Interviewer: The starting minibinder has this sequence: MSEREKKFEELYEALKEILMRIEELLKNGGGMPKRRAKALLWELTEDLEDVVAKLKEFPEMPGYEEAKELIEFSEELIKELKEIIKRM

Its target is a phosphohistidine phosphatase from Geoalkalibacter: MQLFLVRHAKAVERSFDIPEENRYLTPEGRERFRSAAASLRKKGMAPEVIVSSPLVRAVQTAEILADALSFKGLLPVDELLAPGFSLAQLRKLLARHPGVNSLACVGHEPDLGEIGGALLKVSEAFSLSKGGVLALEWEPQAEEQGARFLWLLAKGEFYTDPATLTSH

Structure prediction before any mutation:
């Protein structure tokens, strides 16, 4: 299956007046992600399902992503993708979407970087930039747990060389 | 007030807010599950790094000498937070 791990775009700074779950995207964050996302469709990103964390900034990012992909399916929210998401919870999320061959998950760091690193068997710490997308080919029912790196979108640039994952 | 001076003051207020949020989280765990607390602490640490780096671009500001102690404290705190997060 193809798996896309999407970190939400830049959100407003924390303040007393805004509950953490309600922090929304900055105008800059929306525009930068919209611009970066314009090329995702041409890169072959075509998820059958987009699932988002329930946090506002993640949902907003998922809507921009859906628009950039001309996505016409349902865009459910799943509490599993809230901060604290793990590889074990990713397996639970997949069980909620049986028969899906391509899935996009919109969520948070460090969760997505930890999952991506574990699946790619990268020994160094890995994290996605805000508005970043990690694309993987993965067989979750296979006896060996390992994914193949497809590409990374980071800070508006695409990287297809796996060596990018270990850069300092 | 100049645009550059306004930016410095906004960054300094953001620094203080971030530090207050970190302190609150470390004292109470935020009343949330451990994995969720880890994720929030990680994000606050990333924000702290960013604000500190930006503030250091303004060493000529009159208020910089007052901010310097907090900037240096934050640099040390970032190192400690990264170790704490690794053990969570």
């Amino acid at each position: 299956m193809q798996l896309f791990l999407v970190r939400h775009a830049k959100a407003v700074e924390r303040s007393f007046d805004i509950p953490e779950e309600n922090r929304y995207l900055t105008p800059e964050g929306r525009e930068r992600f919209r611009s970066a996302a314009a090329s995702l469709r041409k890169k072959g990103m075509a998820p059958e399902v987009i699932v988002s964390s329930p946090l506002v900034r993640a949902v907003q990012t998922a809507e921009i992503l859906a628009d950039a992909l001309s996505f016409k399916g349902l865009l459910p929210v799943d509490e599993l993708l809230a901060p604290g998401f793990s590889l074990a919870q990713l397996r639970k999320l997949l069980a909620r979407h049986p028969g899906v061959n391509s899935l996009a998950c919109v969520g948070h760091e460090p969760d997505l970087g930890e999952i991506g690193g574990a699946l790619l068997k990268v020994s160094e710490a890995f994290s996605l930039s805000k508005g970043g997308v990690l694309a993987l080919e993965w067989e979750p029912q296979a006896e060996e747990q390992g994914a193949r790196f497809l590409w990374l979108l980071a800070k508006g640039e695409f990287y297809t060389d796996p060596a990018t994952l270990t850069s300092h | 007030m100049s645009e550059r001076e306004k930016k410095f003051e906004e960054l300094y207020e953001a620094l203080k807010e971030i530090l207050m949020r970190i302190e609150e989280l470390l004292k109470n765990g935020g009343g949330m599950p451990k994995r969720r607390a880890k994720a929030l602490l990680w994000e606050l640490t990333e924000d702290l790094e960013d604000v500190v780096a930006k503030l250091k671009e303004f060493p000529e500001m009159p208020g910089y000498e007052e901010a310097k102690e907090l900037i240096e404290f934050s640099e040390e705190l970032i190192k400690e937070l990264k170790e704490i997060i690794k053990r969570m």

How does the binder sit?

Designer: Its second helix makes most of the contacts. Glu43, Glu46 and Asp47 pair with target arginines, Trp42 lies against target Glu109, Pro110 and Ser127, and Arg35 reaches target Gly84. The first helix meets a target loop at Ser15. All structures and outcomes here are computed predictions, not measurements.

Interviewer: Does E17W reduce the binder's affinity?

Designer: No, predicted affinity seems steady. The first-helix glutamate touches target Ser15, while tryptophan also covers Arg14 and Phe16. Binder Arg21 loses its hydrogen bond to that loop, perhaps offsetting the added contact.

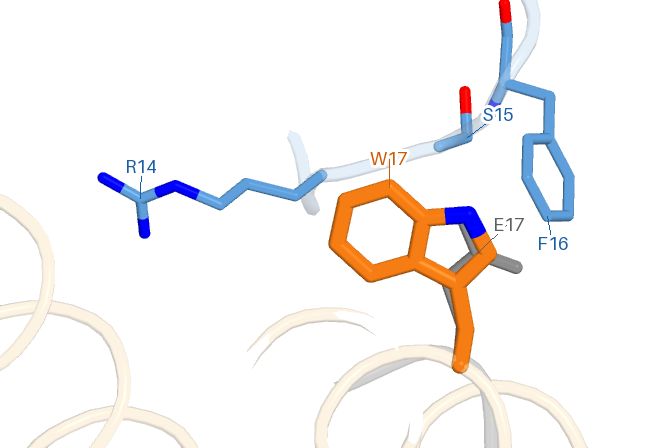
E17W near target Arg14, Ser15 and Phe16, with the old side chain gray, the new one orange and target residues blue. Only one of the repeated predictions is pictured each time, with dashes for its possible hydrogen bonds; some don't hold up in repeat predictions, and the text doesn't count them.

Interviewer: Is the L44Y mutant a gain or a loss?

Designer: A wash, by prediction. Leucine and tyrosine both rest against target Arg14 from the second helix, and the larger ring finds no new partner.

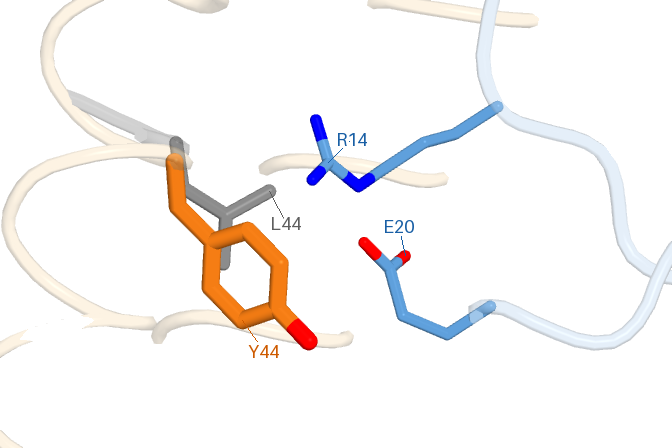
L44Y beside target Arg14 and Glu20.

Interviewer: Does E43Y leave binding unchanged?

Designer: No, predicted binding falls sharply. Glutamate forms salt bridges with target Arg14, Arg23 and Arg57. A bulky ring may not fit among them, though the mutant cannot be placed reliably enough to tell.

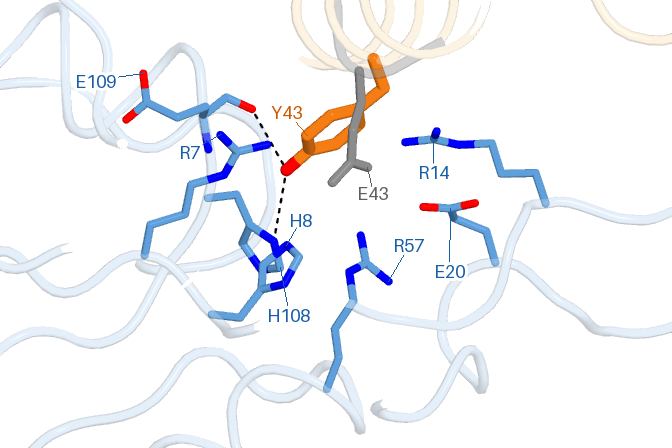
E43Y with target Arg14, Glu20, Arg57 and Glu109.

Interviewer: Does D47N weaken binding?

Designer: Yes, modelled affinity seems to decrease. The neutral amide cannot keep aspartate's salt bridge to target Arg14, which may matter in this design. The mutant's placement is uncertain.

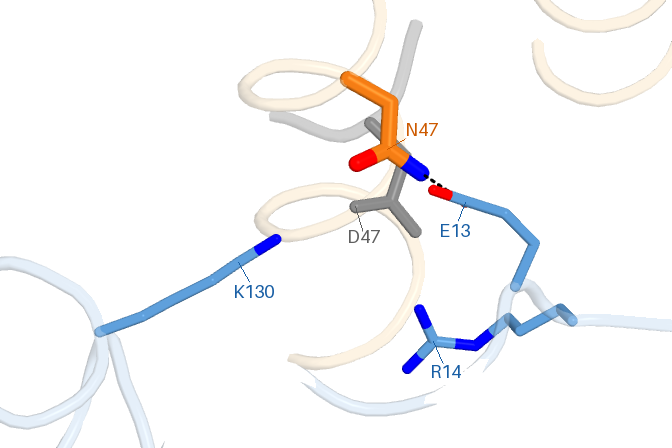
D47N near target Glu13, Arg14 and Lys130.

Interviewer: Is E17S a gain or a loss?

Designer: Seemingly neither, in the prediction. Serine only grazes target Arg14, Ser15 and Phe16, so glutamate's contact with Ser15 appears dispensable.

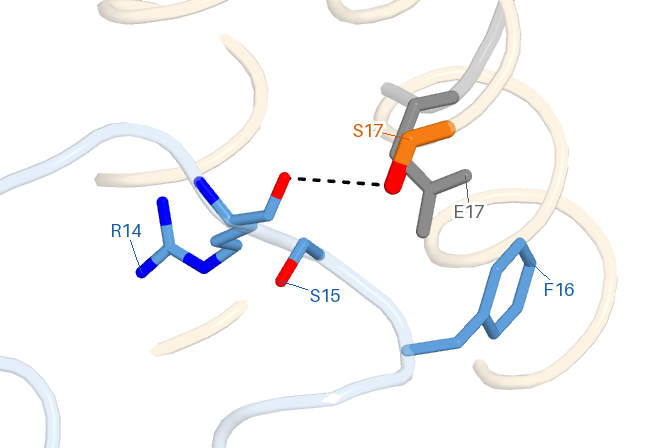
E17S beside target Arg14, Ser15 and Phe16.

Interviewer: Does R21Q leave binding as it is?

Designer: No, predicted binding goes up, making this the best design so far. Arginine's hydrogen bond to the target Ser15 backbone gives way to faint contact with Arg14 and Glu20. Binder Ile18 now leans on target Arg14 while binder Glu43 stops pressing against it, so the benefit may come from repacking.

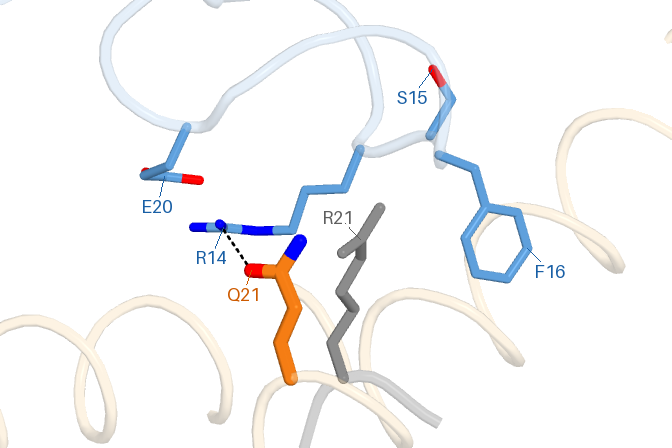
R21Q with target Arg14, Ser15, Phe16 and Glu20.

Interviewer: With R21Q carried forward, does R35Q reduce affinity?

Designer: No, computed affinity holds. Glutamine still touches target Gly84 but loses arginine's hydrogen bonds to the Gly84 and Phe85 backbone. The binder shifts, giving up first-helix contacts for second-helix ones that may compensate, including a salt bridge from its Arg36 to target Glu21.

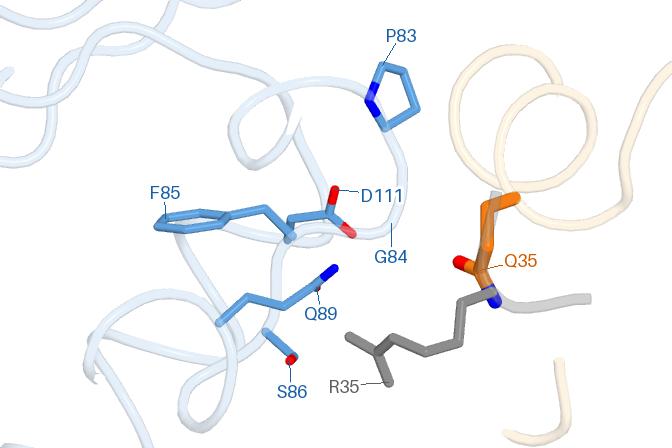
R35Q near target Gly84, Phe85 and Ser86.

Interviewer: Is L40E a gain or a loss?

Designer: A predicted loss. This second-helix leucine just brushes target Pro83. Glutamate reaches target Arg14 and pairs with Arg23, but also approaches the negative Glu20. The binder shifts and sheds first-helix contacts, which, with the repulsion, may outweigh the new pairing.

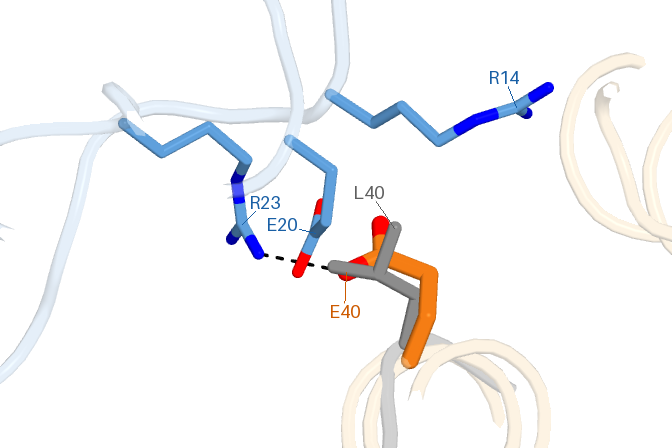
L40E near target Arg14, Glu20 and Arg23, with the old binder laid onto the new pose.

Interviewer: Does E46S leave binding unchanged?

Designer: No, modelled binding goes down. Glutamate forms a salt bridge with Arg7 on a target strand. Short, neutral serine makes no lasting contact, suggesting that the pair matters.

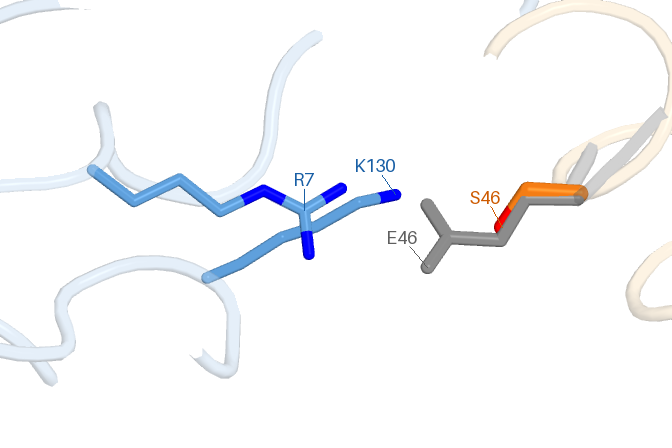
E46S with target Arg7 and Lys130.

Interviewer: Does E43Q reduce affinity?

Designer: No, predicted affinity rises greatly, and the edit is kept. Glutamate bridges to target Arg14 and Arg57 but lies near the like-charged Glu20. Glutamine instead hydrogen-bonds to the target Glu109 backbone. Its amide can donate a hydrogen bond and avoids repulsion, which plausibly repays losing those bridges and another between binder Asp47 and target Lys130.

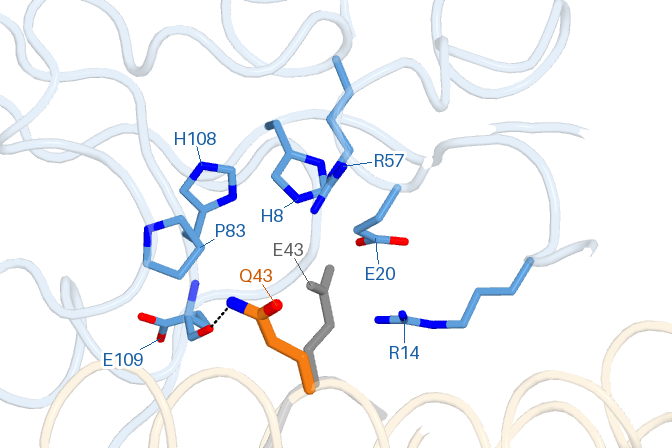
E43Q among target Arg14, Glu20, Arg57 and Glu109.

Interviewer: On that design, is R35F a gain or a loss?

Designer: A large predicted loss. Arginine here bonds to the backbone of target Gly84 and Phe85, touches Ser86 and pairs with Glu114. Phenylalanine retains only contact with Gly84. Since glutamine is tolerated in an earlier design, the site may need polarity more than charge.

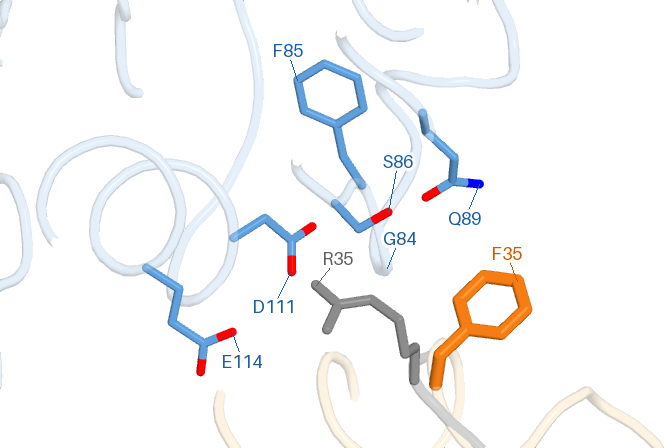
R35F beside target Gly84, Phe85, Ser86 and Glu114.

Interviewer: Does E17V leave binding unchanged?

Designer: No, computed binding improves, and valine joins the best design so far. It keeps glutamate's contacts with target Arg14 and Ser15 and adds Phe16. Binder Glu13 also settles against that loop, bonding to the Phe16 backbone despite nearing target Asp17. Tryptophan reaches the same residues as valine without benefit in the starting design, so compact size may matter.

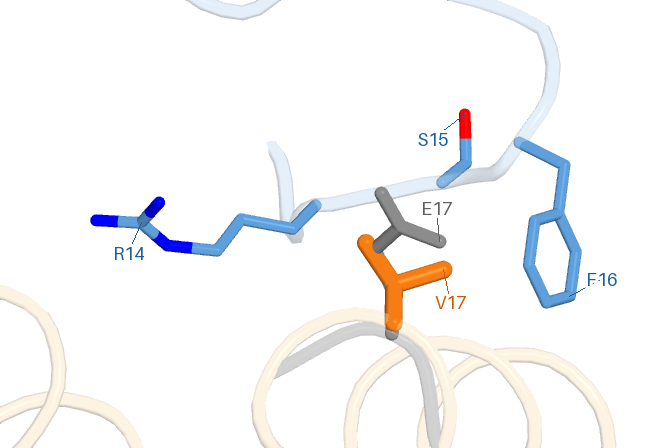
E17V with target Arg14, Ser15 and Phe16.

Interviewer: Does E60G lower affinity?

Designer: No, it is expected to stay level. This position lies in a binder loop, where neither residue has a stable contact with the target.

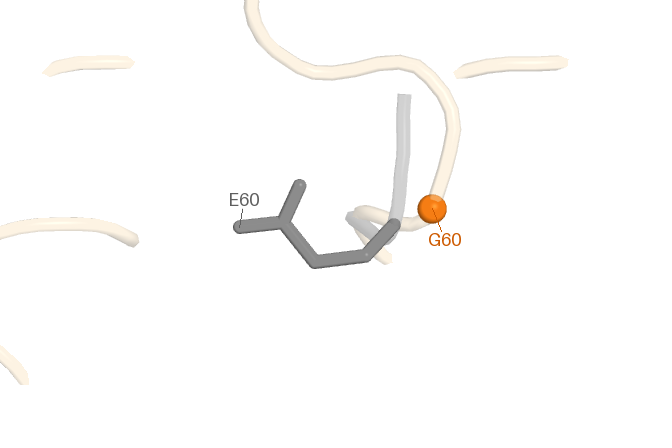
E60G, with no target residue close enough to draw.

Interviewer: Is D50N a gain or a loss?

Designer: Neither, as modelled. Asparagine removes a second-helix negative charge near target Glu13 but finds no partner. Elsewhere, binder Arg36 gains a bond to the target Pro83 backbone, while binder Arg35 loses its bridge to target Glu114.

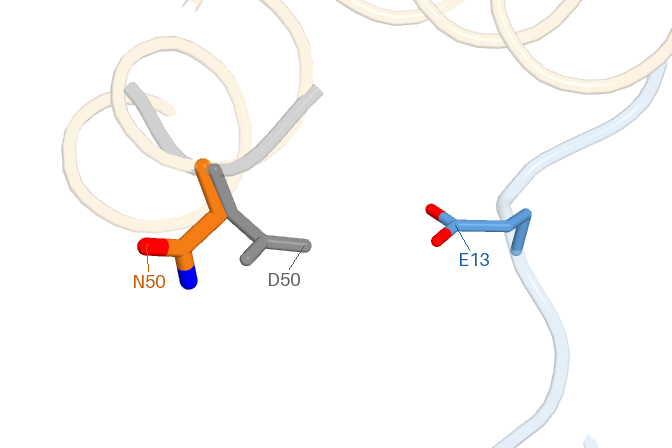
D50N near target Glu13.

Interviewer: Is binding the same with A14G?

Designer: No, it is predicted to drop. Alanine lightly touches target Glu13 and Arg14, and glycine only Arg14, so contacts explain little. Glycine's flexibility may destabilize the first helix.

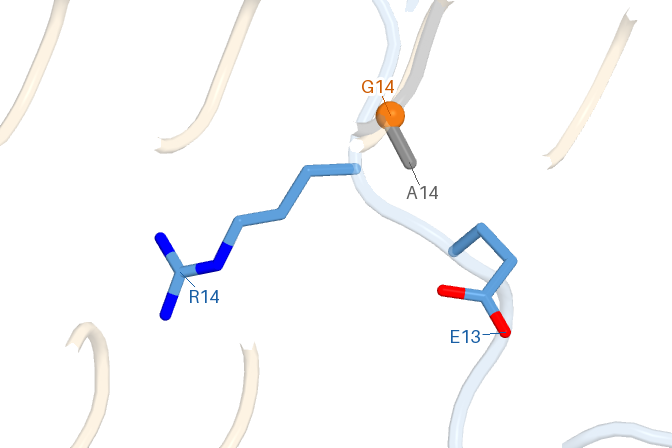
A14G beside target Glu13 and Arg14.

Interviewer: Does E10R reduce affinity?

Designer: No, predicted affinity seems steady. The first-helix glutamate lies against target Glu13 despite their matching charges. Arginine removes both repulsion and contact without forming a salt bridge, so the effects may cancel.

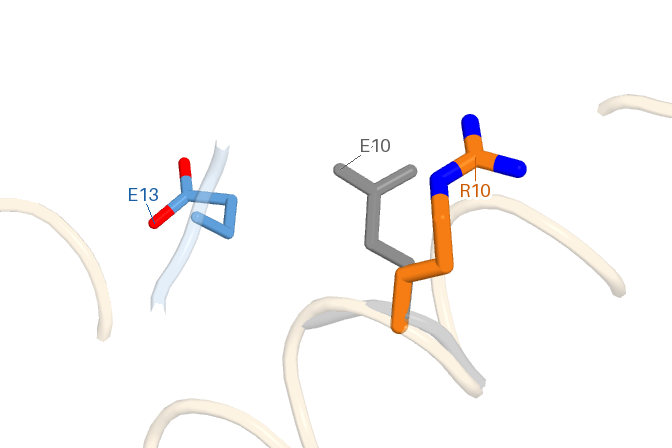
E10R near target Glu13.

Interviewer: Is Q21E a gain or a loss?

Designer: The prediction suggests a wash. In the best design so far, glutamine hydrogen-bonds to target Arg14. Glutamate makes that a salt bridge but sits near the negative target Glu20, and binder Arg35 loses its bonds to target Phe85 and Glu114.

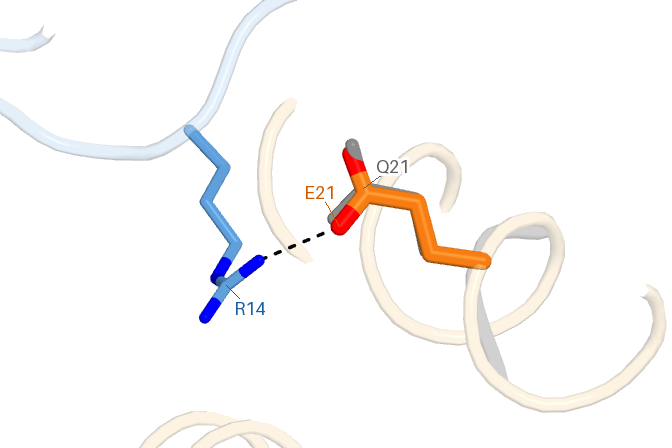
Q21E beside target Arg14.

Interviewer: Does D47N, made on the best design so far, leave binding unchanged?

Designer: Yes, predicted binding is about the same. A hydrogen bond to target Arg14 replaces the salt bridge. The same edit hurts the starting design, so the need for this charge seems to depend on the surrounding sequence.

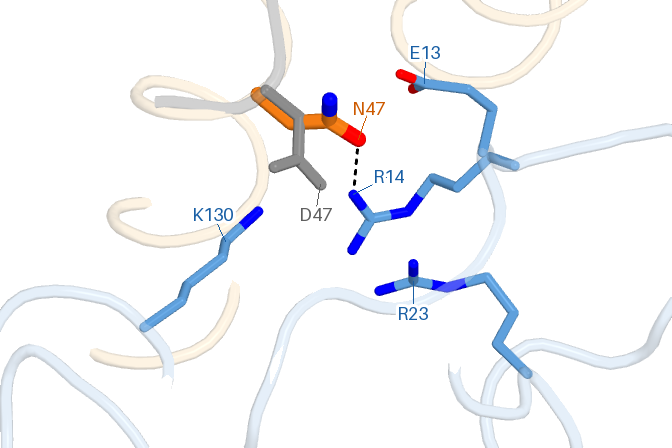
D47N with target Glu13, Arg14, Arg23 and Lys130.

Interviewer: Which design is best overall?

Designer: The one carrying R21Q, E43Q and E17V, which has a confidently modelled interface and is predicted to bind far better than the start: MSEREKKFEELYEALKVILMQIEELLKNGGGMPKRRAKALLWQLTEDLEDVVAKLKEFPEMPGYEEAKELIEFSEELIKELKEIIKRM

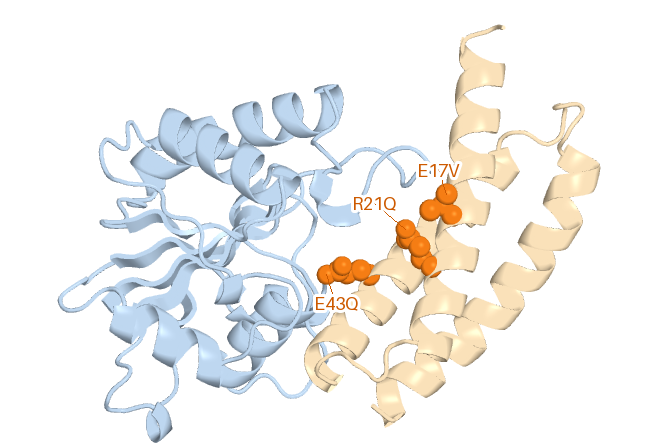
The final complex, with the target pale blue, the binder pale orange and side chains that differ from the start as orange spheres.

Interviewer: What does this target want from a binder?

Designer: On the second helix, the predictions favor a neutral amide at 43 for the target Glu109 backbone, an acid at 46 for target Arg7, and a polar residue such as arginine at 35 for the target loop around Gly84. Position 47 engages target Arg14, as either acid or amide in the final design. Binder Trp42 stays in contact, though no mutant tests it.

On the first helix, they favor compact, nonpolar valine at 17, glutamine or glutamate at 21, and alanine over glycine at 14, all facing the target loop around Arg14. They disfavor phenylalanine at 35, tyrosine at 43, serine at 46 and an acid at 40, close to target Glu20.